An aspartate in a loop, flanked in sequence by a threonine and an isoleucine, is the most distinctive residue of the site considered here. It offers a negative charge beside a largely hydrophobic surface. The target is a DUF6514 family protein from Candidatus Pseudoruminococcus, and the sequence shown may be one domain of it.

Target sequence: MKHYSITVTELYDDELKQLTIYGIEYSNGERKLVITDITEDYKRLKRLVDLCNELELEVSQLNDVVEDFLSE

The binder is a nanobody, a single antibody domain that reaches its target mainly through three loops, CDR1 to CDR3. Its residues are numbered sequentially along the chain shown, not by an antibody scheme.

Starting nanobody sequence: QVQLVESGGGSVQAGGSLRLSCAASGSTFSLNTMGWFRQAPGKEREGVAALGLGLDSTYYADSVKGRFTVSLDNAKNTVYLQMNSLKPEDTALYYCAADEGIHRLWYRPGRWKYWGQGTQVTVSA

Predicted structure:
């Protein structure tokens, strides 16, 4: 069962730049958590999300995993 | 539906301290972040500090690091902003904000769903 998916956000900043930035959503039907604004690198994030699903990551650890991902 | 009520604003001399409070009520079980923004006359609303609820994550604007501290009282669903070493440029209307998601770009106001009405902080030279 896959609980993690990628979200997409379109951003505009004060310099009129348009950015596509990706996040992670967790949902198990009862609980939902979204972490937005993680990276512009879809492929790198997709590998992380696939790993989260394969390992059945507990949602309580998601933020720590994202912090580690960002520190690479 | 979430309601946010700020308190603790006021006037203080430069170098002084104030503590802002923001009490959350309503459907608070869905919240994952709370934080503080401020807006001075003629300026855009800017992020000041934020924290993840139930997490060890805190975030600060560079202009307030070392002077301001955000904290949470889980039992009261209340977030605090301790403001020390206040400067005239800290004068602003301070808003509490809350959201159901965690936003890496926490300092952007458009990310946040729930807002308080604001409490005025005035710092005189």
């Amino acid at each position: 069962m896959k609980h993690y998916s990628i979200t997409v956000t379109e951003l505009y900043d004060d310099e009129l730049k348009q950015l596509t930035i990706y996040g992670i959503e967790y949902s198990n039907g009862e609980r939902k958590l979204v972490i937005t604004d993680i990276t512009e690198d879809y492929k790198r994030l997709k590998r992380l999300v696939d790993l989260c699903n394969e390992l059945e990551l507990e949602v309580s650890q998601l933020n720590d995993v994202v912090e580690d991902f960002l520190s690479e | 539906q979430v309601q946010l009520v700020e308190s603790g604003g006021g006037s203080v001399q430069a170098g002084g301290s104030l503590r802002l409070s923001c009490a959350a009520s309503g459907s608070t079980f869905s919240l994952n972040t709370m934080g503080w923004f401020r807006q001075a006359p003629g300026k855009e609303r800017e992020g000041v500090a934020a924290l993840g609820l139930g997490l060890d994550s805190t975030y600060y604007a560079d202009s307030v690091k070392g002077r301001f501290t955000v904290s949470l009282d889980n039992a009261k669903n209340t977030v605090y902003l301790q403001m020390n070493s206040l400067k005239p440029e800290d004068t602003a209307l301070y808003y509490c904000a809350a959201d159901e998601g965690i936003h890496r770009l926490w300092y952007r106001p458009g990310r946040w769903k729930y807002w308080g009405q604001g409490t005025q902080v005035t710092v005189s030279a």

The aspartate is Asp37 of the target. Before it runs a strand with Leu33, Val34 and Ile35; Thr36 and Ile38 flank it. A helix supplies Leu62, Asn63, Val66, Glu67 and Leu70, so the site combines greasy surface, polar groups and two acids. Structures and outcomes alike are computed; no experiment stands behind them.

Seemingly, the variant with tyrosine in place of Leu55, in CDR2, has a higher predicted affinity for the target than the starting design. The gain is plain, and the replacement enters the template. The starting design's predicted pose is too uncertain to show what Leu55 does. In the variant, Tyr55 lies against the target's Asn63. Tyrosine's larger, partly polar ring probably suits this mixed surface better than leucine does.

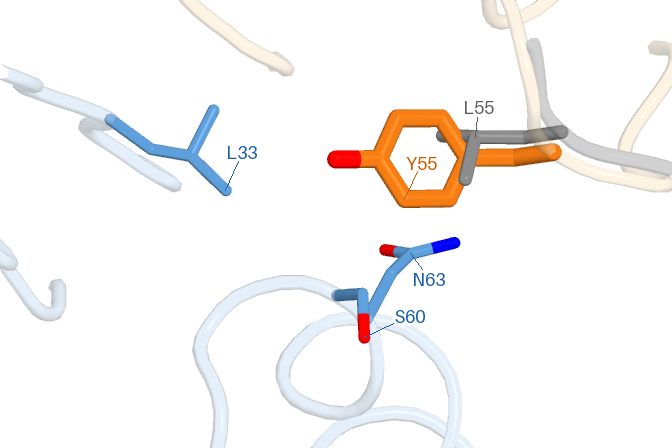
Tyrosine in place of Leu55, with the old side chain in gray, the new one in orange, and the target's Leu33, Ser60 and Asn63 in blue. Dashes in these pictures mark polar contacts in a single prediction; the discussion ignores those that don't recur across predictions.

Engineered into the template, methionine in place of Arg104, in CDR3, is predicted to preserve binding to the target; the template stays as it is. Arg104 contacts the target's Ile35, Asp37, Ile38 and Leu70 and forms a salt bridge with Glu67. Met104 keeps the four contacts and the backbone hydrogen bond to Thr36, but loses the salt bridge. Methionine's long, greasy side chain may compensate for the missing charge.

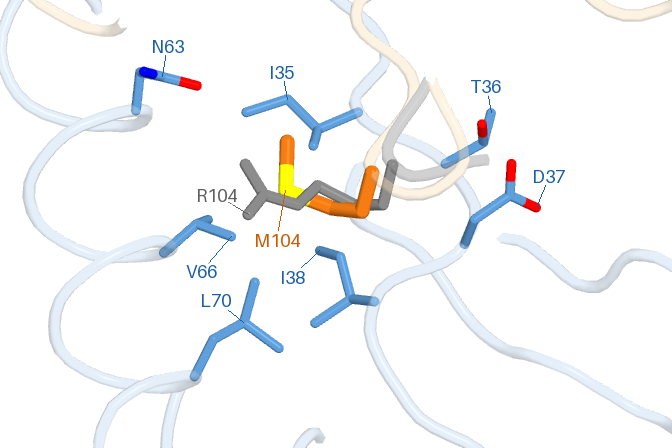
Methionine in place of Arg104, near the target's Ile35, Thr36, Asp37, Ile38, Asn63, Val66 and Leu70.

As a result of leucine in place of Ile102, in CDR3, predicted affinity decreases plainly, and the template is unchanged. Ile102 sits against the target's Leu33, Ile35 and Asn63, while its backbone pairs with Val34 and Thr36. The variant's interface is not predicted clearly enough to compare contact by contact. Both side chains are greasy and equal in size, so the difference in shape is the likelier cause.

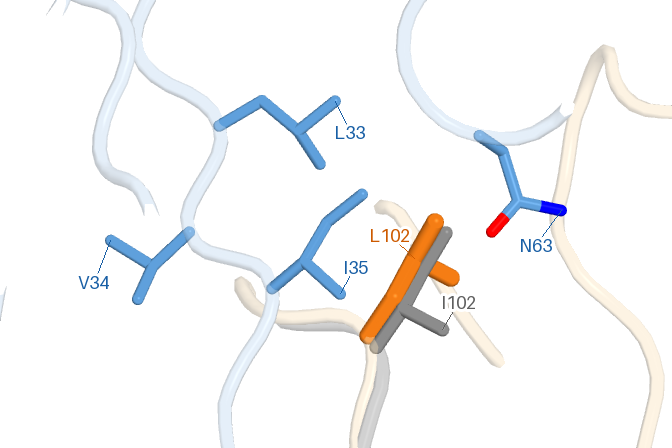
Leucine in place of Ile102, near the target's Leu33, Val34, Ile35 and Asn63.

Aspartate in place of Arg108, in CDR3, is worth a look, because it is not predicted to move binding to the target. The template keeps Arg108, whose side chain hydrogen-bonds to the backbone of the target's Tyr12 and forms a salt bridge with Asp13. Asp108 makes no lasting contact. Since reversing the charge costs nothing visible, these contacts probably contribute little.

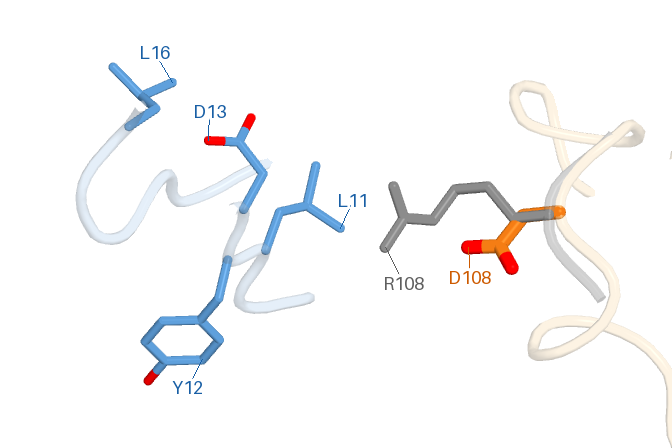
Aspartate in place of Arg108, near the target's Leu11, Tyr12, Asp13 and Leu16.

For serine in place of Phe29, in CDR1, the model expects binding to hold, and the template stays the same. Neither side chain has a stable contact with the target. Exchanging a large aromatic ring for a small polar group therefore probably matters little to the interface.

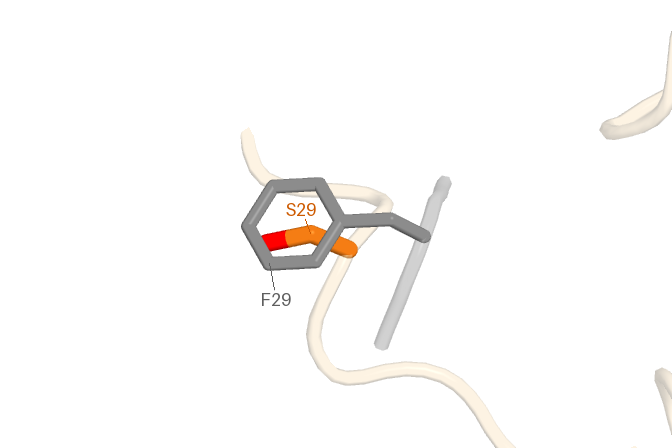
Serine in place of Phe29, with no target residue close enough to be drawn.

Seemingly, the variant with asparagine in place of Arg104 has a lower predicted affinity than the template, by a plain margin, and is set aside. Arg104 has the contacts described above, including the salt bridge with the target's Glu67. The variant's pose is too uncertain to show what Asn104 does. Missing charge alone is a poor explanation, because methionine lacks it too; asparagine is also shorter and less greasy, which may leave this surface poorly covered.

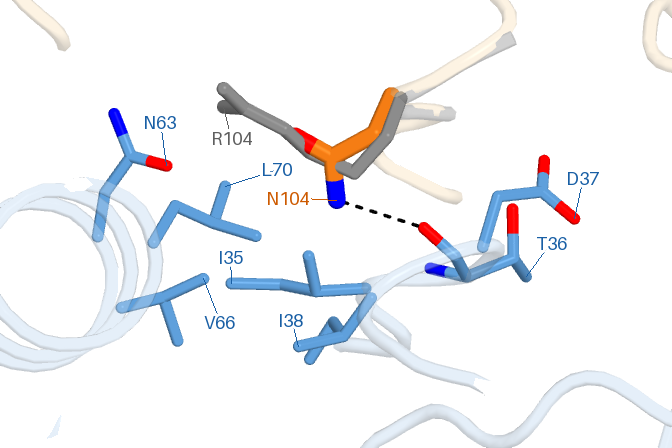
Asparagine in place of Arg104, near the target's Ile35, Thr36, Asp37, Ile38, Asn63, Val66 and Leu70.

Engineered into the template, asparagine in place of Leu105, in CDR3, is predicted to loosen binding to the target plainly. The template keeps Leu105, which rests against the target's Asp37. No dependable contacts can be read for Asn105, so the loss goes unexplained by the contacts.

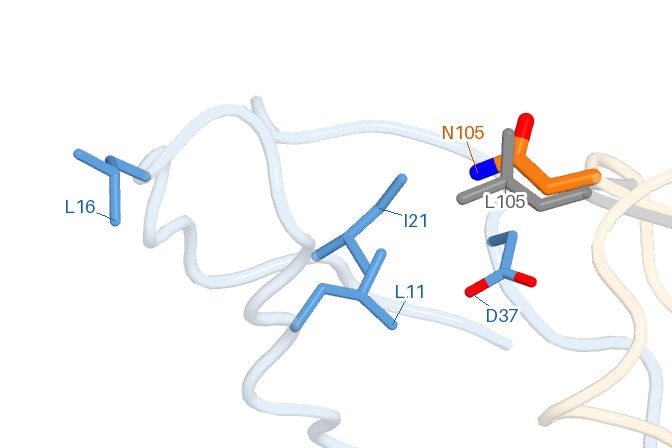
Asparagine in place of Leu105, near the target's Leu11, Leu16, Ile21 and Asp37.

As a result of leucine in place of Tyr55 together with arginine in place of His103, predicted affinity decreases greatly, and neither replacement is kept. In the template, Tyr55 touches the target's Asn63, and His103 both touches and hydrogen-bonds to Thr36. The variant's interface is unresolved. Losing the tyrosine ring may contribute, but the pair cannot be separated.

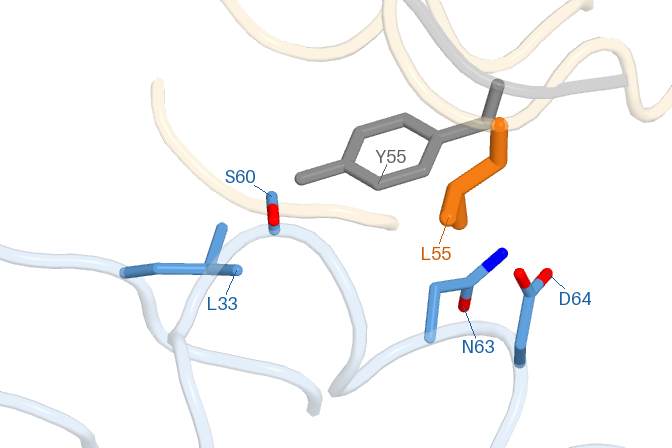
Leucine in place of Tyr55, with the variant laid onto the earlier design's pose, near the target's Leu33, Ser60, Asn63 and Asp64.

Valine in place of Arg111, in CDR3, is worth a look, because it is predicted to impair binding to the target severely. The template retains Arg111, which forms a salt bridge with the target's Asp37. Valine has no charge with which to answer that acid, the probable reason for the fall, although the variant's own contacts cannot be read reliably.

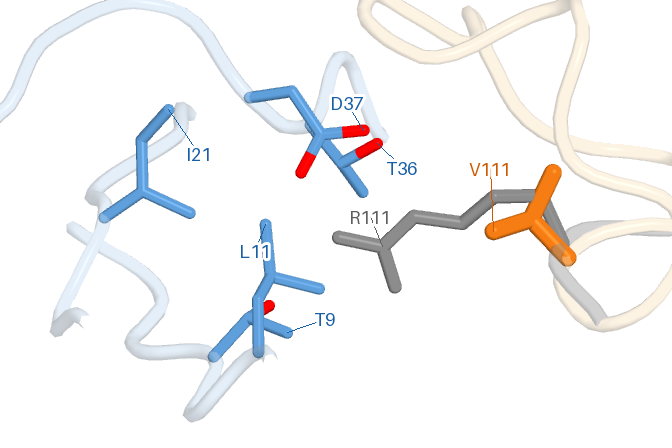
Valine in place of Arg111, with the variant laid onto the earlier design's pose, near the target's Thr9, Leu11, Ile21, Thr36 and Asp37.

For lysine in place of Tyr107 and tyrosine in place of Arg108, both in CDR3, the model expects binding to fall plainly, so the template is unaltered. Tyr107 has no stable target contact, while Arg108 engages Tyr12 and Asp13 as before. Removing Arg108's charge is an unlikely cause on its own, since aspartate there is tolerated. The contacts leave the result unexplained.

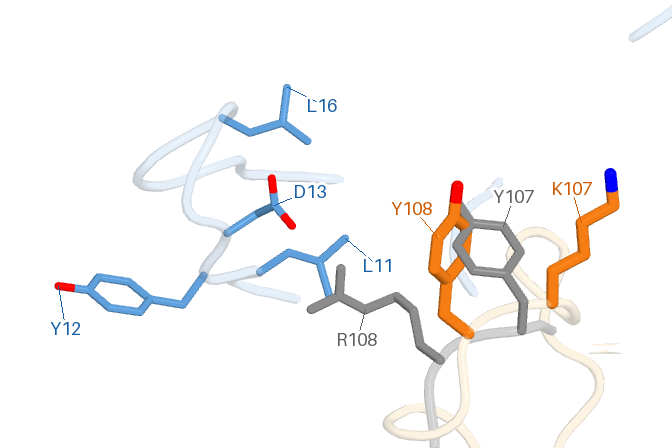
Tyrosine in place of Arg108 and lysine in place of Tyr107, near the target's Leu11, Tyr12, Asp13 and Leu16.

Seemingly, the variant with isoleucine in place of Leu53, in CDR2, and tyrosine in place of Gly101, in CDR3, has a much higher predicted affinity than the template. Both replacements are carried forward. Leu53 has no stable contact, and Ile53 only grazes the target's Arg31. Gly101 just reaches Val34, whereas Tyr101 covers Val34 and Thr36. Tyr55 also gains contact with Ile35 and Leu62, while Ser57 loses its hydrogen bond to Asn63. The added aromatic surface at position 101 is a likely contributor, though the pair is not separated.

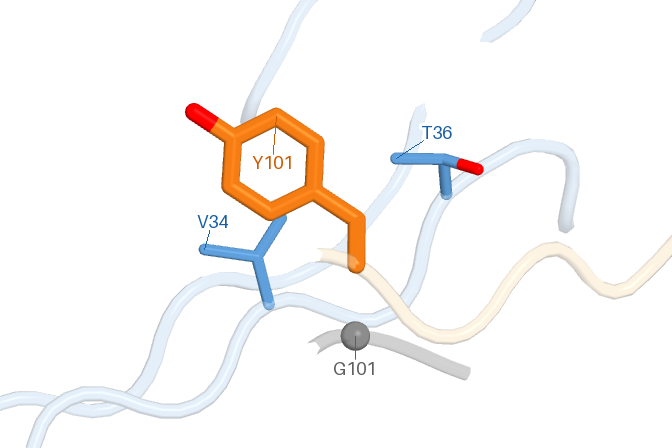
Tyrosine in place of Gly101, near the target's Val34 and Thr36.

Engineered into the new template, phenylalanine in place of Leu105 and lysine in place of Arg111 are together predicted to loosen binding to the target greatly; neither is kept. Leu105 rests against Asp37. Arg111 touches the target's Leu11, hydrogen-bonds to Thr36 and forms a salt bridge with Asp37. The variant yields no reliable contacts. Lysine keeps the positive charge, so charge alone does not account for the loss, and the two replacements remain entangled.

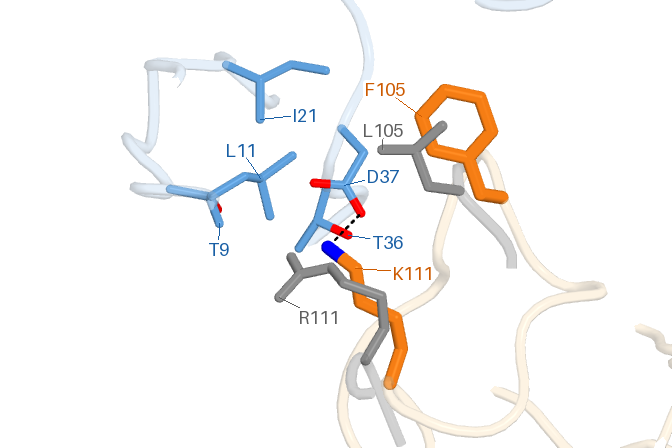
Lysine in place of Arg111 and phenylalanine in place of Leu105, near the target's Thr9, Leu11, Ile21, Thr36 and Asp37.

As a result of leucine in place of Tyr55 and asparagine in place of Leu105, predicted affinity decreases plainly, and the template stands. Tyr55 now covers Leu33, Ile35, Leu62 and Asn63 of the target, and its side chain hydrogen-bonds to the backbone of Asn63. Leu55 keeps Leu33 and Ile35, adds Val59, and loses the rest. Asn105 still touches Asp37. Leucine cannot form the tyrosine's side-chain hydrogen bond, a possible part of the cost, but Asn105 may share the blame.

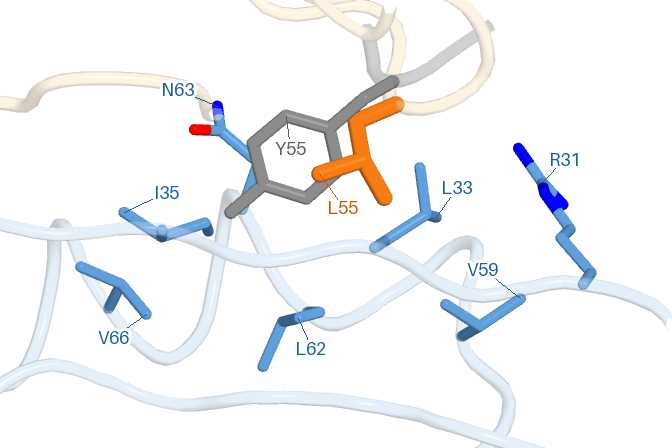
Leucine in place of Tyr55, near the target's Arg31, Leu33, Ile35, Val59, Leu62, Asn63 and Val66.

Phenylalanine in place of both Tyr101 and Leu105 is worth a look, because the double replacement is not predicted to move binding to the target. The template keeps its tyrosine and leucine. Phe101 covers Val34 and Thr36 just as Tyr101 does. Phe105 retains Asp37 and adds the target's Leu11 and Ile21. Both residues at position 101 are aromatic and similar in size, which may be why the exchange is tolerated.

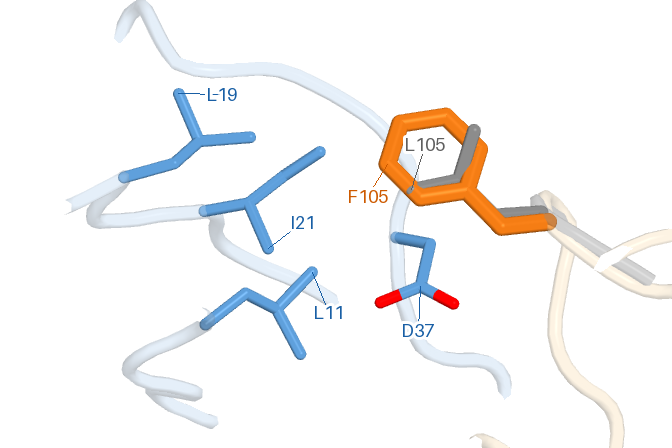
Phenylalanine in place of Leu105, near the target's Leu11, Leu19, Ile21 and Asp37.

For alanine in place of Ser57, in CDR2, and serine in place of Leu105, the model expects binding to rise plainly. Both replacements join the template. Ser57 only brushes Asn63, while Ala57 rests firmly against it. Leu105 touches Asp37; Ser105 does so too and adds a hydrogen bond. That polar match to an acid may help, but the shares of the two replacements are unknown, and Arg104 loses contact with Ile35 and Ile38.

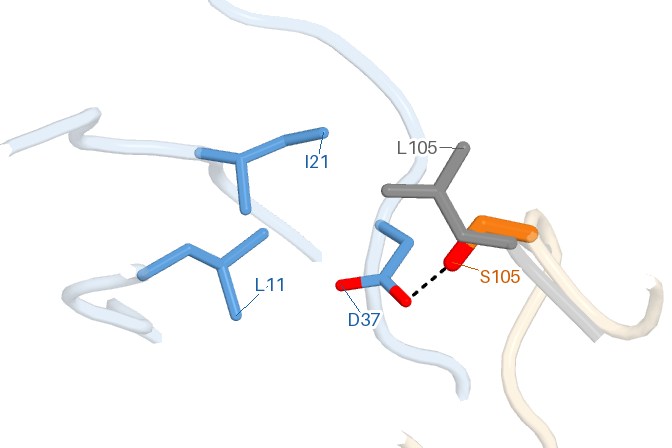
Serine in place of Leu105, near the target's Leu11, Ile21 and Asp37.

Seemingly, the variant with serine in place of Thr33, in CDR1, and glutamate in place of Tyr59, in CDR2, has a plainly lower predicted affinity than the template, which remains unchanged. Neither residue at position 33 has a stable contact. Tyr59 lightly touches the target's Asn63 and Glu67, whereas Glu59 brings a second negative charge close to Glu67. Repulsion between the two acids is a likely contributor, though the replacements came together.

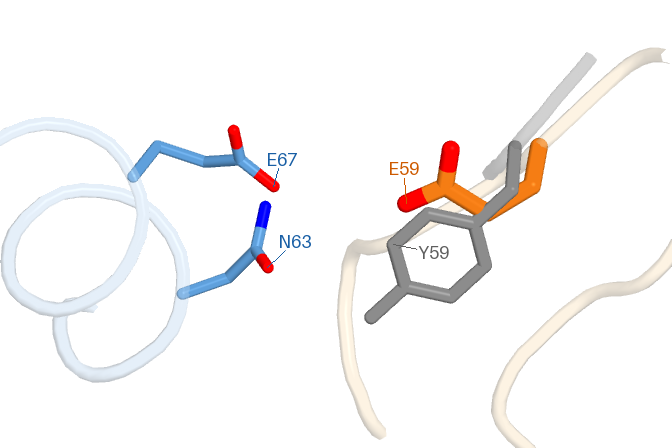
Glutamate in place of Tyr59, near the target's Asn63 and Glu67.

Engineered into the template, tyrosine in place of Ala57 and glutamine in place of Arg111 are together predicted to loosen binding to the target greatly, and both are dropped. Ala57 rests on Asn63; Tyr57 also reaches Leu33 and Ser60, yet Tyr55 loses Ile35 and Leu62. Arg111 gives up its salt bridge with Asp37, and Gln111 retains only a hydrogen bond there. Loss of the positive charge probably hurts, but the bulk at position 57 may hurt too.

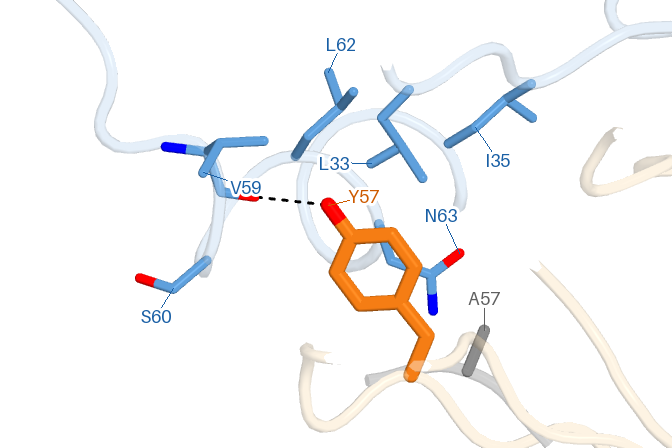
Tyrosine in place of Ala57, near the target's Leu33, Ile35, Val59, Ser60, Leu62 and Asn63.

As a result of leucine in place of Tyr101 and tyrosine in place of Arg104, predicted affinity decreases greatly, and the template stays as it is. Leu101 still meets Val34 and Thr36. Tyr104 keeps the backbone hydrogen bond to Thr36 and gains Ile38 and Val66, but loses the salt bridge with Glu67. Neither change in contacts clearly explains so large a fall, and the pair leaves the cause open.

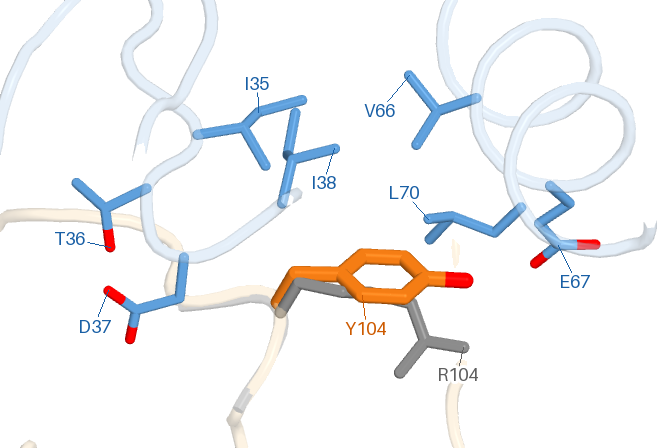
Tyrosine in place of Arg104, near the target's Ile35, Thr36, Asp37, Ile38, Val66, Glu67 and Leu70.

The best design overall is therefore the template that carries Ile53, Tyr55, Ala57, Tyr101 and Ser105. It is predicted to bind far better than the starting nanobody, through a confidently modelled interface.

Final nanobody sequence: QVQLVESGGGSVQAGGSLRLSCAASGSTFSLNTMGWFRQAPGKEREGVAALGIGYDATYYADSVKGRFTVSLDNAKNTVYLQMNSLKPEDTALYYCAADEYIHRSWYRPGRWKYWGQGTQVTVSA

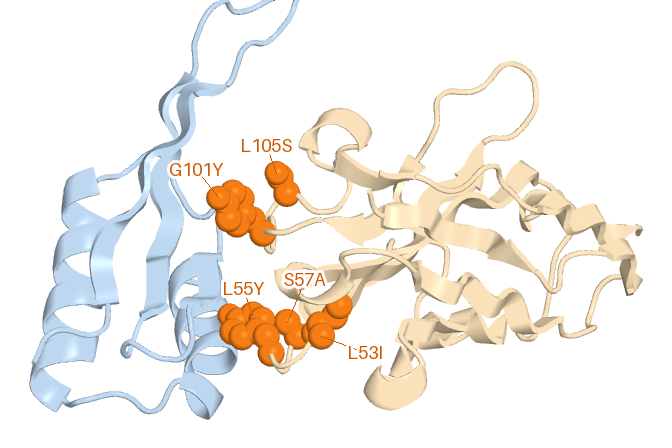
The whole final complex, with the target in pale blue, the binder in pale orange, and the side chains that differ from the start as orange spheres.

What this target wants from a binder, as far as the predictions show, is a CDR3 that runs along the strand and loop from Leu33 to Asp37, and a CDR2 that covers Asn63 and its greasy neighbors. At position 55 they favor tyrosine over leucine. At position 101 they favor an aromatic residue, although tyrosine arrived there with Ile53, and leucine was tried only alongside a change at 104. Ile102 is best left alone, since even leucine is costly.

Arg111 answers Asp37, and valine there is clearly disfavored; lysine and glutamine also accompany large losses, but only in pairs. Position 104 accepts arginine or methionine, both long, but not asparagine, while tyrosine remains unresolved. His103 contacts Thr36, and its only replacement was also part of a pair. Position 57 appears to prefer a small residue, with the same reservation. Position 105 resists a simple rule: serine belongs to a favorable pair, asparagine alone is unfavorable, and phenylalanine gives mixed results.

The predictions advise against placing an acid near Glu67, though that case too rests on a double replacement. Phe29 and Arg108 each tolerate a drastic change made alone, so effort is better spent on the central contacts.